# Antibody recognition of a Micrococcales nucleotidyl transferase domain protein

The target was a polymerase nucleotidyl transferase domain-containing protein from Micrococcales.

Target sequence (residues named without a prefix): MPRLAKLRANRARIHTIASGHGASNVRFFGSVARGDDGPGSDVDLLVDLDVHTRGLLPLAAMSDELSVLLDERVDVVASGALAREVLTSALSEAVPL

Starting antibody Fv (heavy chain H: and light chain L:, each numbered sequentially): VH: QVQLQESGGDLVKPGGSLRLSCAASGFTFSDYSMNWVRQAPGKGLEWLSSINSGGSITNYADSVKGRFTISRDNAKNSLYLQMNSLRAEDTAVYYCARDNTPGGGFYYLDYWGQGTLVTVSS VL: QSALTQPPSASGSPGQSVTISCTGTSSDVRYGVHVSWYQQHPGKAPKLMIYEDSKRPSGVPDRFSGSKSGNTASLTVSGLQAEDEADYFCSSLKRTNQYVFGGGTKLTVL

The predicted pose of the binder on its target:
Amino acid sequence: MPRLAKLRANRARIHTIASGHGASNVRFFGSVARGDDGPGSDVDLLVDLDVHTRGLLPLAAMSDELSVLLDERVDVVASGALAREVLTSALSEAVPL
Amino acid sequence: QVQLQESGGDLVKPGGSLRLSCAASGFTFSDYSMNWVRQAPGKGLEWLSSINSGGSITNYADSVKGRFTISRDNAKNSLYLQMNSLRAEDTAVYYCARDNTPGGGFYYLDYWGQGTLVTVSS
Amino acid sequence: QSALTQPPSASGSPGQSVTISCTGTSSDVRYGVHVSWYQQHPGKAPKLMIYEDSKRPSGVPDRFSGSKSGNTASLTVSGLQAEDEADYFCSSLKRTNQYVFGGGTKLTVL
Repeated sequence: MPRLAKLRANRARIHTIASGHGASNVRFFGSVARGDDGPGSDVDLLVDLDVHTRGLLPLAAMSDELSVLLDERVDVVASGALAREVLTSALSEAVPL
Repeated sequence: QVQLQESGGDLVKPGGSLRLSCAASGFTFSDYSMNWVRQAPGKGLEWLSSINSGGSITNYADSVKGRFTISRDNAKNSLYLQMNSLRAEDTAVYYCARDNTPGGGFYYLDYWGQGTLVTVSS
Repeated sequence: QSALTQPPSASGSPGQSVTISCTGTSSDVRYGVHVSWYQQHPGKAPKLMIYEDSKRPSGVPDRFSGSKSGNTASLTVSGLQAEDEADYFCSSLKRTNQYVFGGGTKLTVL
């Protein structure tokens, strides 16, 4: 199953996992959003999470749980953890899930 | 003064087990995520594991996942690393390090202990 | 094989400036996040020198400065002193939100 199709088929479960860790506004970006993902590509997800209060570990937990769910290498990134220029680039290609 | 003191480093044979401790003082330990980082002799730093302030979330480097277990006891202000199935390549100085949780991002380790040496040799 | 690449060595004379680079070189590195720098004297624990690319902790002299442009972070040590002779490591996030360290740069004060 294509990675984009896996994301859409599992939308409700992805949102449940994210909200369980205090994350919201789940989006995908990177190669899957551009449509140029290949073998070995990650699934890149962007979320809103208060990393100053909650830290990095909810992101690592979400990555692990979503990797099991999707049978893919999933990398979850918080919008508040990115340098401004990189956030702008990620947001320009990010697609709401 | 923030202080971190590792202990429990020893000489062990391959396949053996060892438990490291890190005693914390000078800050509210239960507010902070904690980490283990190691450094093989003459080599660079390798992050191994993190645990959140409450102990409910852990993360591991691939090199140690399944063999090492991070834990904490907030009542004792202590961090632990249980190391099983030890290999020669696990020989290193092991540091505990505090993540900067209050007021900062989680991308840096603001205080480190002095390290404890683990030697894995026949 | 660190996902962050540093030159293995750097040198300068007392009073000069030296810049150490740190470049994200692997698809596994989320280099778009902040970089930190650590100083390590022989036999000692690492000490945080720079966080969030360019910020200094209390007690770190302002002759240590950090910057980042694109996939490359830089640590500049100005007004070199003998005690600056040490190993310097950069750090950032690898994919799946794990810390990664550069391989380290040995700074020699001539």

All structures and changes in binding described here were predicted by computation, not observed in experiments.

## Variant 1

L:Asn97Tyr outperformed the starting design in silico and became the working design. In CDR-L3, the asparagine had rested against Leu59 and Ala60 and hydrogen-bonded to the Val76 backbone. Tyrosine kept these contacts and also reached Leu56, so its ring probably covered this nonpolar helical surface better. Elsewhere, L:Tyr31 gained contact with Val86, while L:Asp28 lost its salt bridge to Arg73 and L:Leu93 loosened from Leu56.

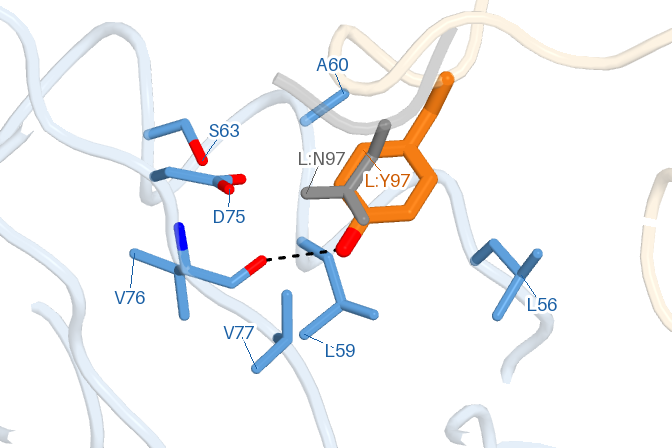
L:Asn97Tyr beside Leu56, Leu59, Ala60 and Val76, with the old side chain gray, the new one orange and target residues blue. Each close-up shows one of several predicted models, with close polar atoms joined by dashes; the text goes by what most predictions agree on, which may be fewer bonds.

## Variant 2

H:Ile57Ser, H:Pro102Asp, L:Thr96Tyr and L:Tyr97Gly together underperformed the working design by a wide margin in silico. No reliable binding arrangement emerged. Stripping nonpolar side chains from two positions facing the Leu56–Ala60 stretch was a plausible cause, although no change was isolated.

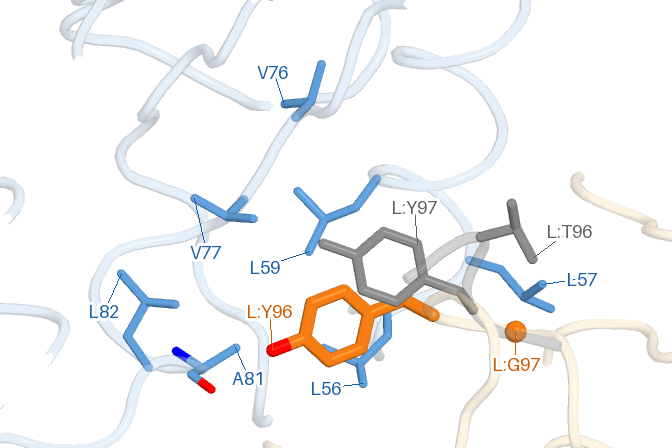
L:Thr96Tyr and L:Tyr97Gly overlaid on the working design's pose, near Leu56, Leu59 and Val76.

## Variant 3

With H:Asn100Met, L:Tyr31Phe and L:His34Arg, the antibody roughly matched the working design in silico, and the changes were not kept. The ring at L:31 moved from Val86 to Ala81 and Leu82, while the other two positions made no lasting contact before or after. H:Tyr107 lost its hydrogen bond to the Ala81 backbone and L:Tyr97 its contact with Leu56, perhaps offsetting any gain.

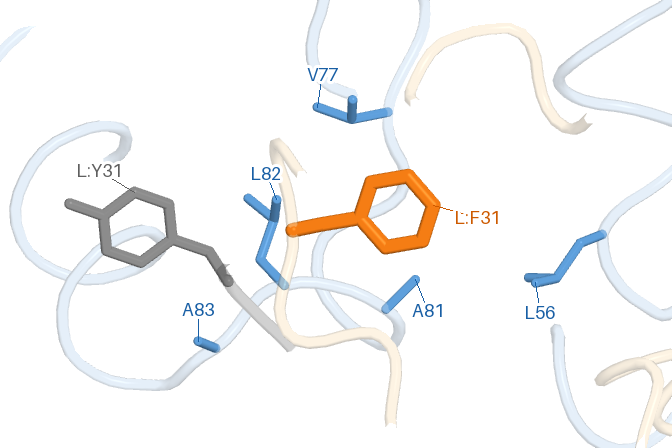
L:Tyr31Phe near Ala81, Leu82 and Ala83, with the old binder overlaid on the new pose.

## Variant 4

H:Ile57Ser alone underperformed in silico. The CDR-H2 isoleucine had lain against both Leu57 and Pro58 of the target, whereas serine reached only Leu57. A small polar group probably covered this hydrophobic patch poorly. H:Phe106 also lost contact with Leu56, H:Tyr107 lost its bond to Ala81, and L:Arg95 approached the similarly charged Arg73.

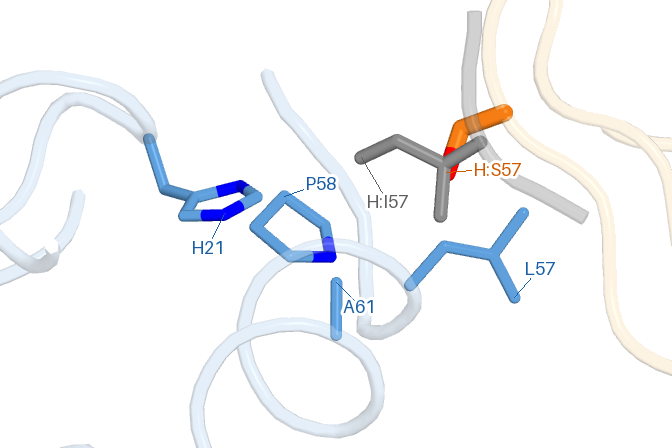
H:Ile57Ser beside target residues His21, Leu57, Pro58 and Ala61.

## Variant 5

Combining H:Asn59Met, L:Tyr31Ile and L:Tyr97Ser gave a variant that greatly underperformed in silico. Methionine settled against Leu57 and Ala60, which asparagine had only grazed. However, L:Ile31 lost Val86, and L:Ser97 merely brushed Ala60, giving up the tyrosine's packing and hydrogen bond. These losses apparently outweighed the added contact.

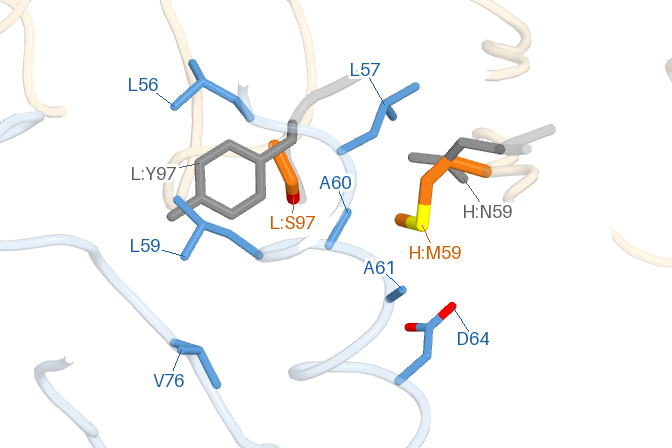
L:Tyr97Ser and H:Asn59Met near Leu56, Leu57, Ala60 and Val76.

## Variant 6

The set H:Ile57Phe, H:Gly105Thr and L:Tyr97Asn underperformed severely in silico. The antibody could not be placed with confidence, leaving its new contacts unknown. Asparagine at L:97 had supported an interface in the starting design, so the bulkier heavy-chain residues, at positions that had faced Leu57 and Leu56, may have contributed.

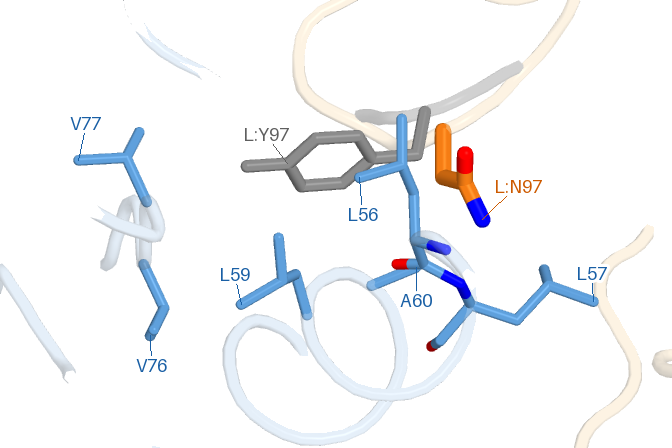
L:Tyr97Asn superimposed on the working design's pose, beside Leu56, Leu59, Ala60 and Val76.

## Variant 7

A variant carrying H:Gly103Asp, L:Leu93Phe, L:Arg95Glu and L:Tyr97Pro heavily underperformed in silico. It yielded no dependable complex. L:Arg95 had formed salt bridges with Asp42 and Asp75, which would be expected to repel glutamate. Proline also removed the aromatic ring at L:97 and may have distorted the loop.

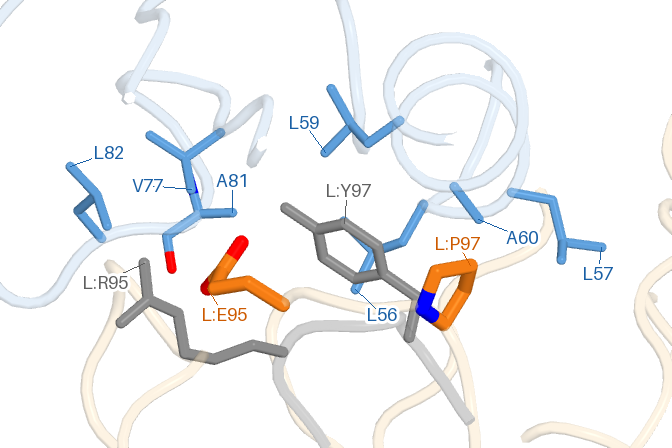
L:Tyr97Pro and L:Arg95Glu overlaid on the working design's pose, with Leu56, Leu59, Ala60 and Val77.

## Variant 8

H:Tyr107Ile, L:Arg95Gly and L:Tyr97Gly underperformed by a large margin in silico. The original side chains had engaged the Ala81 backbone, the aspartates and the Leu56 helix, respectively. Removing all three plausibly left too little to anchor the antibody, whose position remained uncertain.

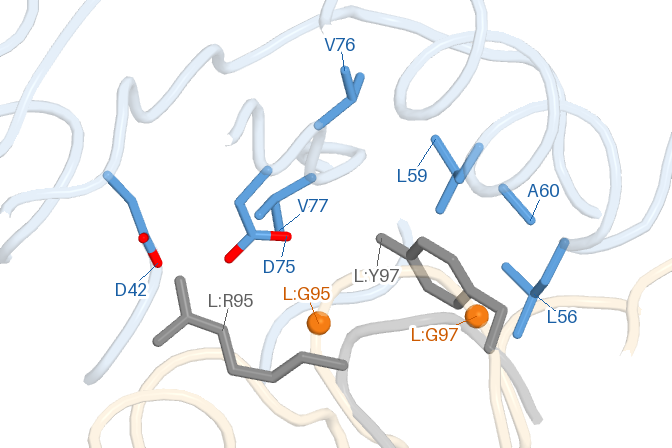
L:Tyr97Gly and L:Arg95Gly with Asp42, Leu56, Leu59 and Asp75.

## Variant 9

The single change H:Tyr107Phe performed on a par with the working design in silico and was not adopted. Without its hydroxyl, this CDR-H3 residue lost the hydrogen bond to the Ala81 backbone and leaned on Leu56 instead. Either the bond contributed little or the new packing compensated for it.

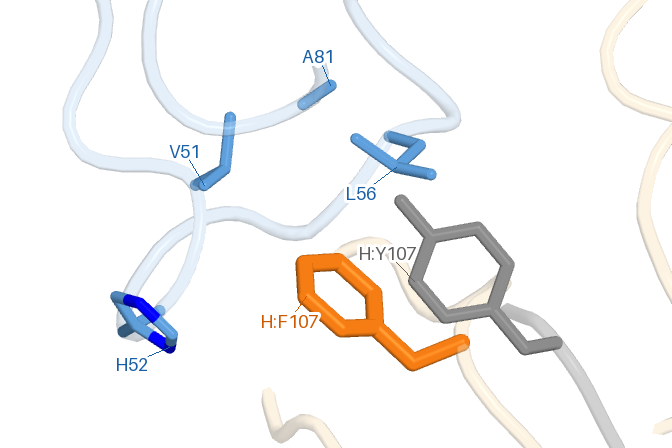
H:Tyr107Phe among Val51, His52, Leu56 and Ala81.

## Variant 10

Together, H:Thr101Ser, L:Arg95Gly and L:Tyr97Gly greatly underperformed in silico. The antibody adopted a different pose, in which the previously unengaged H:101 hydrogen-bonded to the Leu69 backbone. Both glycines only skimmed the surface around Val68, suggesting that the lost salt bridges and aromatic packing had helped set the original orientation.

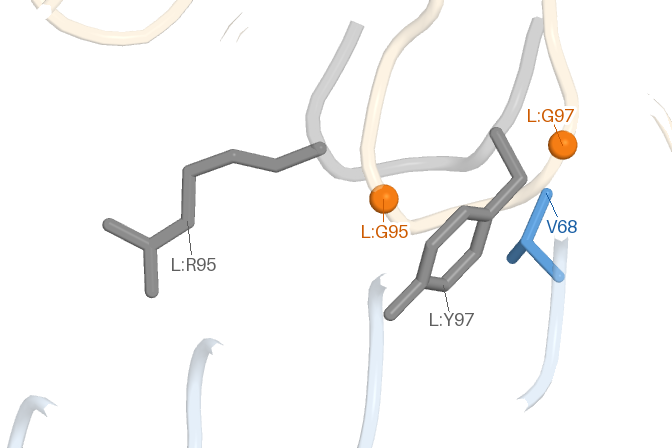
L:Tyr97Gly and L:Arg95Gly near Val68, with the old binder superimposed on the new pose.

## Variant 11

With H:Gly105Asp, L:Tyr31Asp and L:Tyr97Asn, the antibody underperformed sharply in silico. No trustworthy pose was found. Carboxylates at positions that had faced Leu56 and Val86 would be costly to bury, which may have compounded the loss of the L:97 ring.

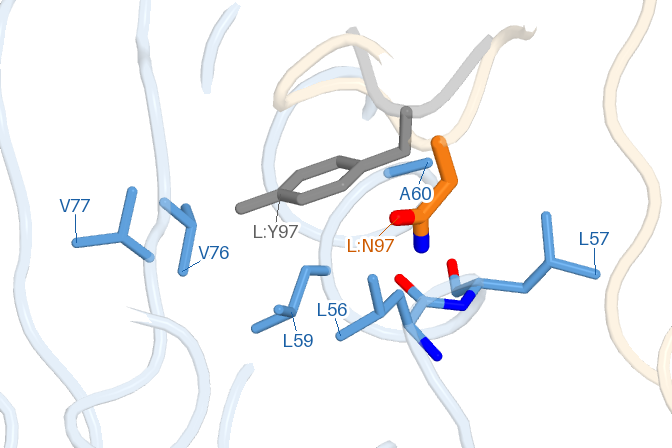
L:Tyr97Asn placed on the working design's pose, near Leu56, Leu59 and Val76.

## Variant 12

H:Ile57Leu, L:Tyr31Phe and L:His34Arg outperformed the working design in silico, and all three were carried forward. Leucine preserved the contacts with target Leu57 and Pro58. L:Phe31 lost Val86, and L:Arg34 came within grazing distance of Ala81–Ala83. H:Phe106 shifted from Leu56 to Ala81, to which H:Tyr107 no longer bonded.

The same light-chain changes had brought no gain alongside H:Asn100Met in variant 3, hinting at a role for the leucine, but the contacts did not explain the improvement.

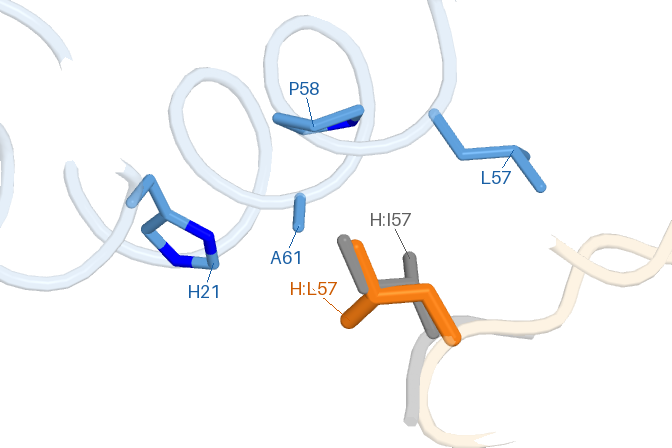
H:Ile57Leu against target residues Leu57, Pro58 and Ala61.

## Variant 13

The combination of H:Leu57Ser, H:Pro102Tyr, H:Tyr107Ser and L:Arg95Gly underperformed the new working design by a wide margin in silico. Its binding mode was unresolved. H:Tyr107 had by then lain against Val51, Gly55 and Leu56, hydrogen-bonding to the backbones of the first two. Losing that ring along with the H:57 packing and L:95 salt bridges probably weakened several anchors at once.

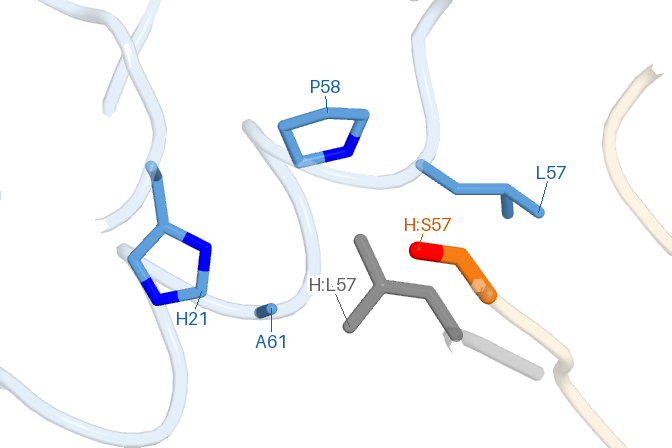
H:Leu57Ser with target residues His21, Leu57 and Pro58.

## Variant 14

H:Thr58Ala, H:Gly104Asp, H:Gly105Asp and H:Tyr107Arg jointly underperformed in silico. Arginine retained Leu56 but lost the tyrosine's packing and hydrogen bonds at Val51 and Gly55. The others seemed to offer little in return: H:Ala58 and H:Asp104 made no persistent contact, and H:Asp105 only brushed Gly80 and Ala81.

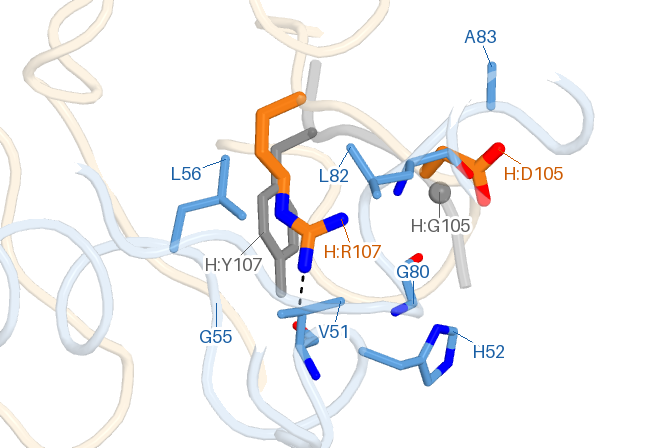
H:Tyr107Arg and H:Gly105Asp near Val51, Gly55, Leu56 and Gly80.

## Variant 15

Introducing H:Ile51Leu, H:Leu57Phe, H:Gly105Leu and L:Gly32Asp produced a variant that underperformed in silico. Phenylalanine kept target Leu57 but exchanged Pro58 for Ala60 and Ala61, and both new leucines made only glancing contact. L:Asp32 preserved the main-chain hydrogen bond to Ala83 while meeting Leu82 and Val86. Placing a charge against those nonpolar residues, or uncovering Pro58, may have cost more than the extra contacts returned.

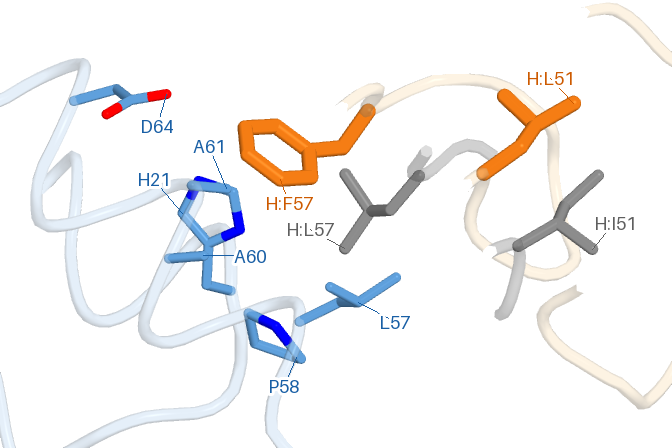
H:Leu57Phe and H:Ile51Leu beside target Leu57, Pro58, Ala60 and Ala61.

## Variant 16

On its own, the reversion L:Tyr97Asn underperformed in silico. Asparagine held Leu59 and the Val76 hydrogen bond but released Leu56 and Ala60. New contacts elsewhere, including a salt bridge from L:Arg95 to Asp44, did not make up the difference. As in variant 1, tyrosine's advantage appeared to lie in its broader packing.

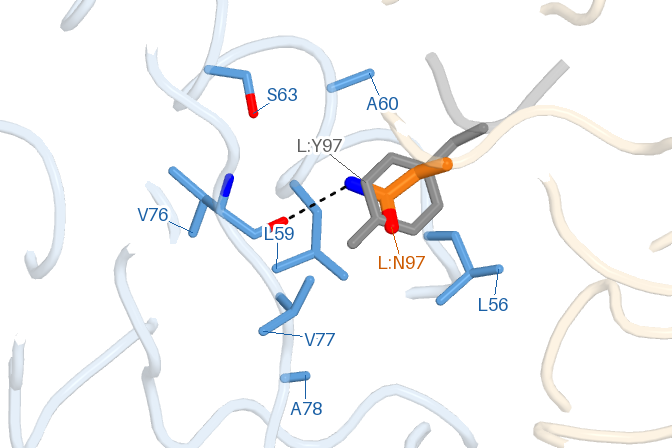
L:Tyr97Asn beside Leu56, Leu59, Ala60 and Val76.

## Variant 17

An antibody bearing H:Gly105His, L:Gly32Glu, L:Val33Asp and L:Tyr97Val underperformed in silico. Histidine gained a hydrogen bond to the Gly80 backbone, but neither acidic residue engaged the target, and the main-chain bond from L:32 to Ala83 disappeared. Valine reached Leu56 and Ala60 while losing Leu59 and the Val76 bond, suggesting that a short nonpolar side chain only partly replaced tyrosine.

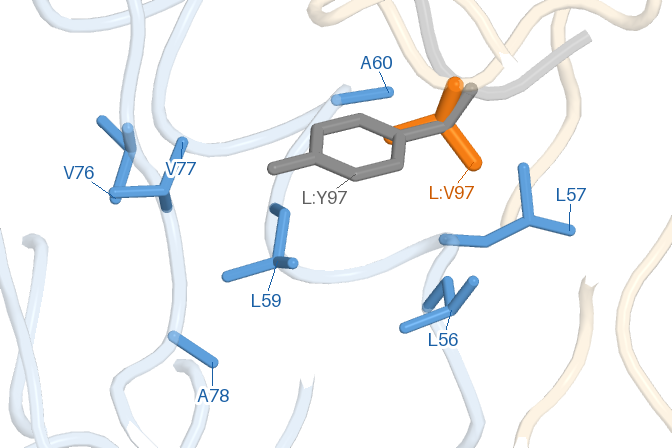
L:Tyr97Val near Leu56, Leu59, Ala60 and Val76.

## Variant 18

H:Asn59Arg, H:Asn100Met, L:Val33Leu and L:Val35Ala outperformed the working design in silico and were retained. Where asparagine had only grazed the helix, arginine lay against Ala60 and formed a salt bridge with Asp64. The other three made no stable contact. H:Phe106 moved from Ala81 to Val51 and Leu56, H:Tyr107 left Leu56, and L:Arg34 hydrogen-bonded to the Ala81 backbone. The new charge pair was a plausible contributor, though indirect effects on loop shape could not be excluded.

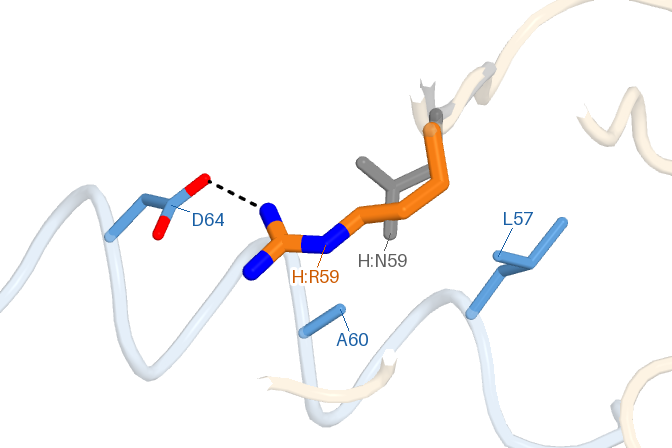
H:Asn59Arg beside target Leu57, Ala60 and Asp64.

## The final design and what the predictions favored

Variant 18 was the best design overall, far outperforming the start in silico with a confidently modelled interface. It combined L:Asn97Tyr from variant 1; H:Ile57Leu, L:Tyr31Phe and L:His34Arg from variant 12; and H:Asn59Arg, H:Asn100Met, L:Val33Leu and L:Val35Ala.

Final sequence: VH: QVQLQESGGDLVKPGGSLRLSCAASGFTFSDYSMNWVRQAPGKGLEWLSSINSGGSLTRYADSVKGRFTISRDNAKNSLYLQMNSLRAEDTAVYYCARDMTPGGGFYYLDYWGQGTLVTVSS VL: QSALTQPPSASGSPGQSVTISCTGTSSDVRFGLRASWYQQHPGKAPKLMIYEDSKRPSGVPDRFSGSKSGNTASLTVSGLQAEDEADYFCSSLKRTYQYVFGGGTKLTVL

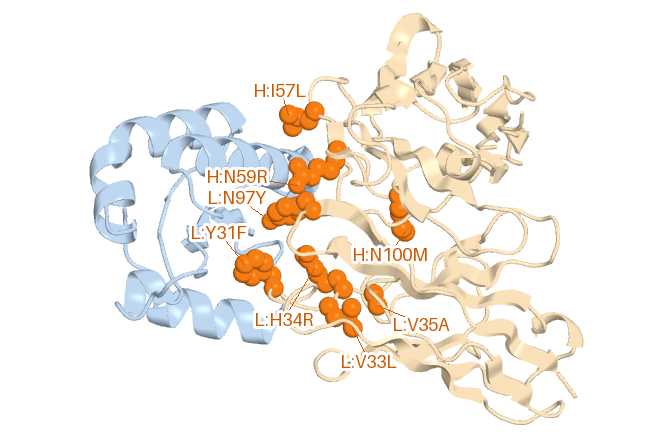
The final complex, with the target pale blue, the binder pale orange and side chains differing from the start as orange spheres.

The predictions favored hydrophobic coverage of the Leu56–Ala60 helical stretch. Single changes gave the clearest support to tyrosine at L:97, which combined broad packing with a hydrogen bond to Val76, and to an aliphatic residue over serine at H:57, where isoleucine or leucine covered target Leu57 and Pro58. In the final model, aromatic rings extended this coverage: H:Phe106 met Val51, His52 and Leu56, while L:Phe31 met Phe29, Asp75, Val77 and Leu82 and made a main-chain bond to Ala83.

Around this core, the favored designs set arginines against acidic residues, with L:Arg30 at Asp42, Asp44 and Asp75, L:Arg95 at Asp42 despite nearby Arg73, and H:Arg59 at Asp64. None of these was tested alone. H:107 accepted either tyrosine or phenylalanine when they were compared.

The predictions disfavored smaller residues at L:97 and serine at H:57. On the weaker evidence of combined changes, they also argued against removing the positive charge at L:95 or the ring at H:107, and against adding acidic residues to CDR-H3 or CDR-L1.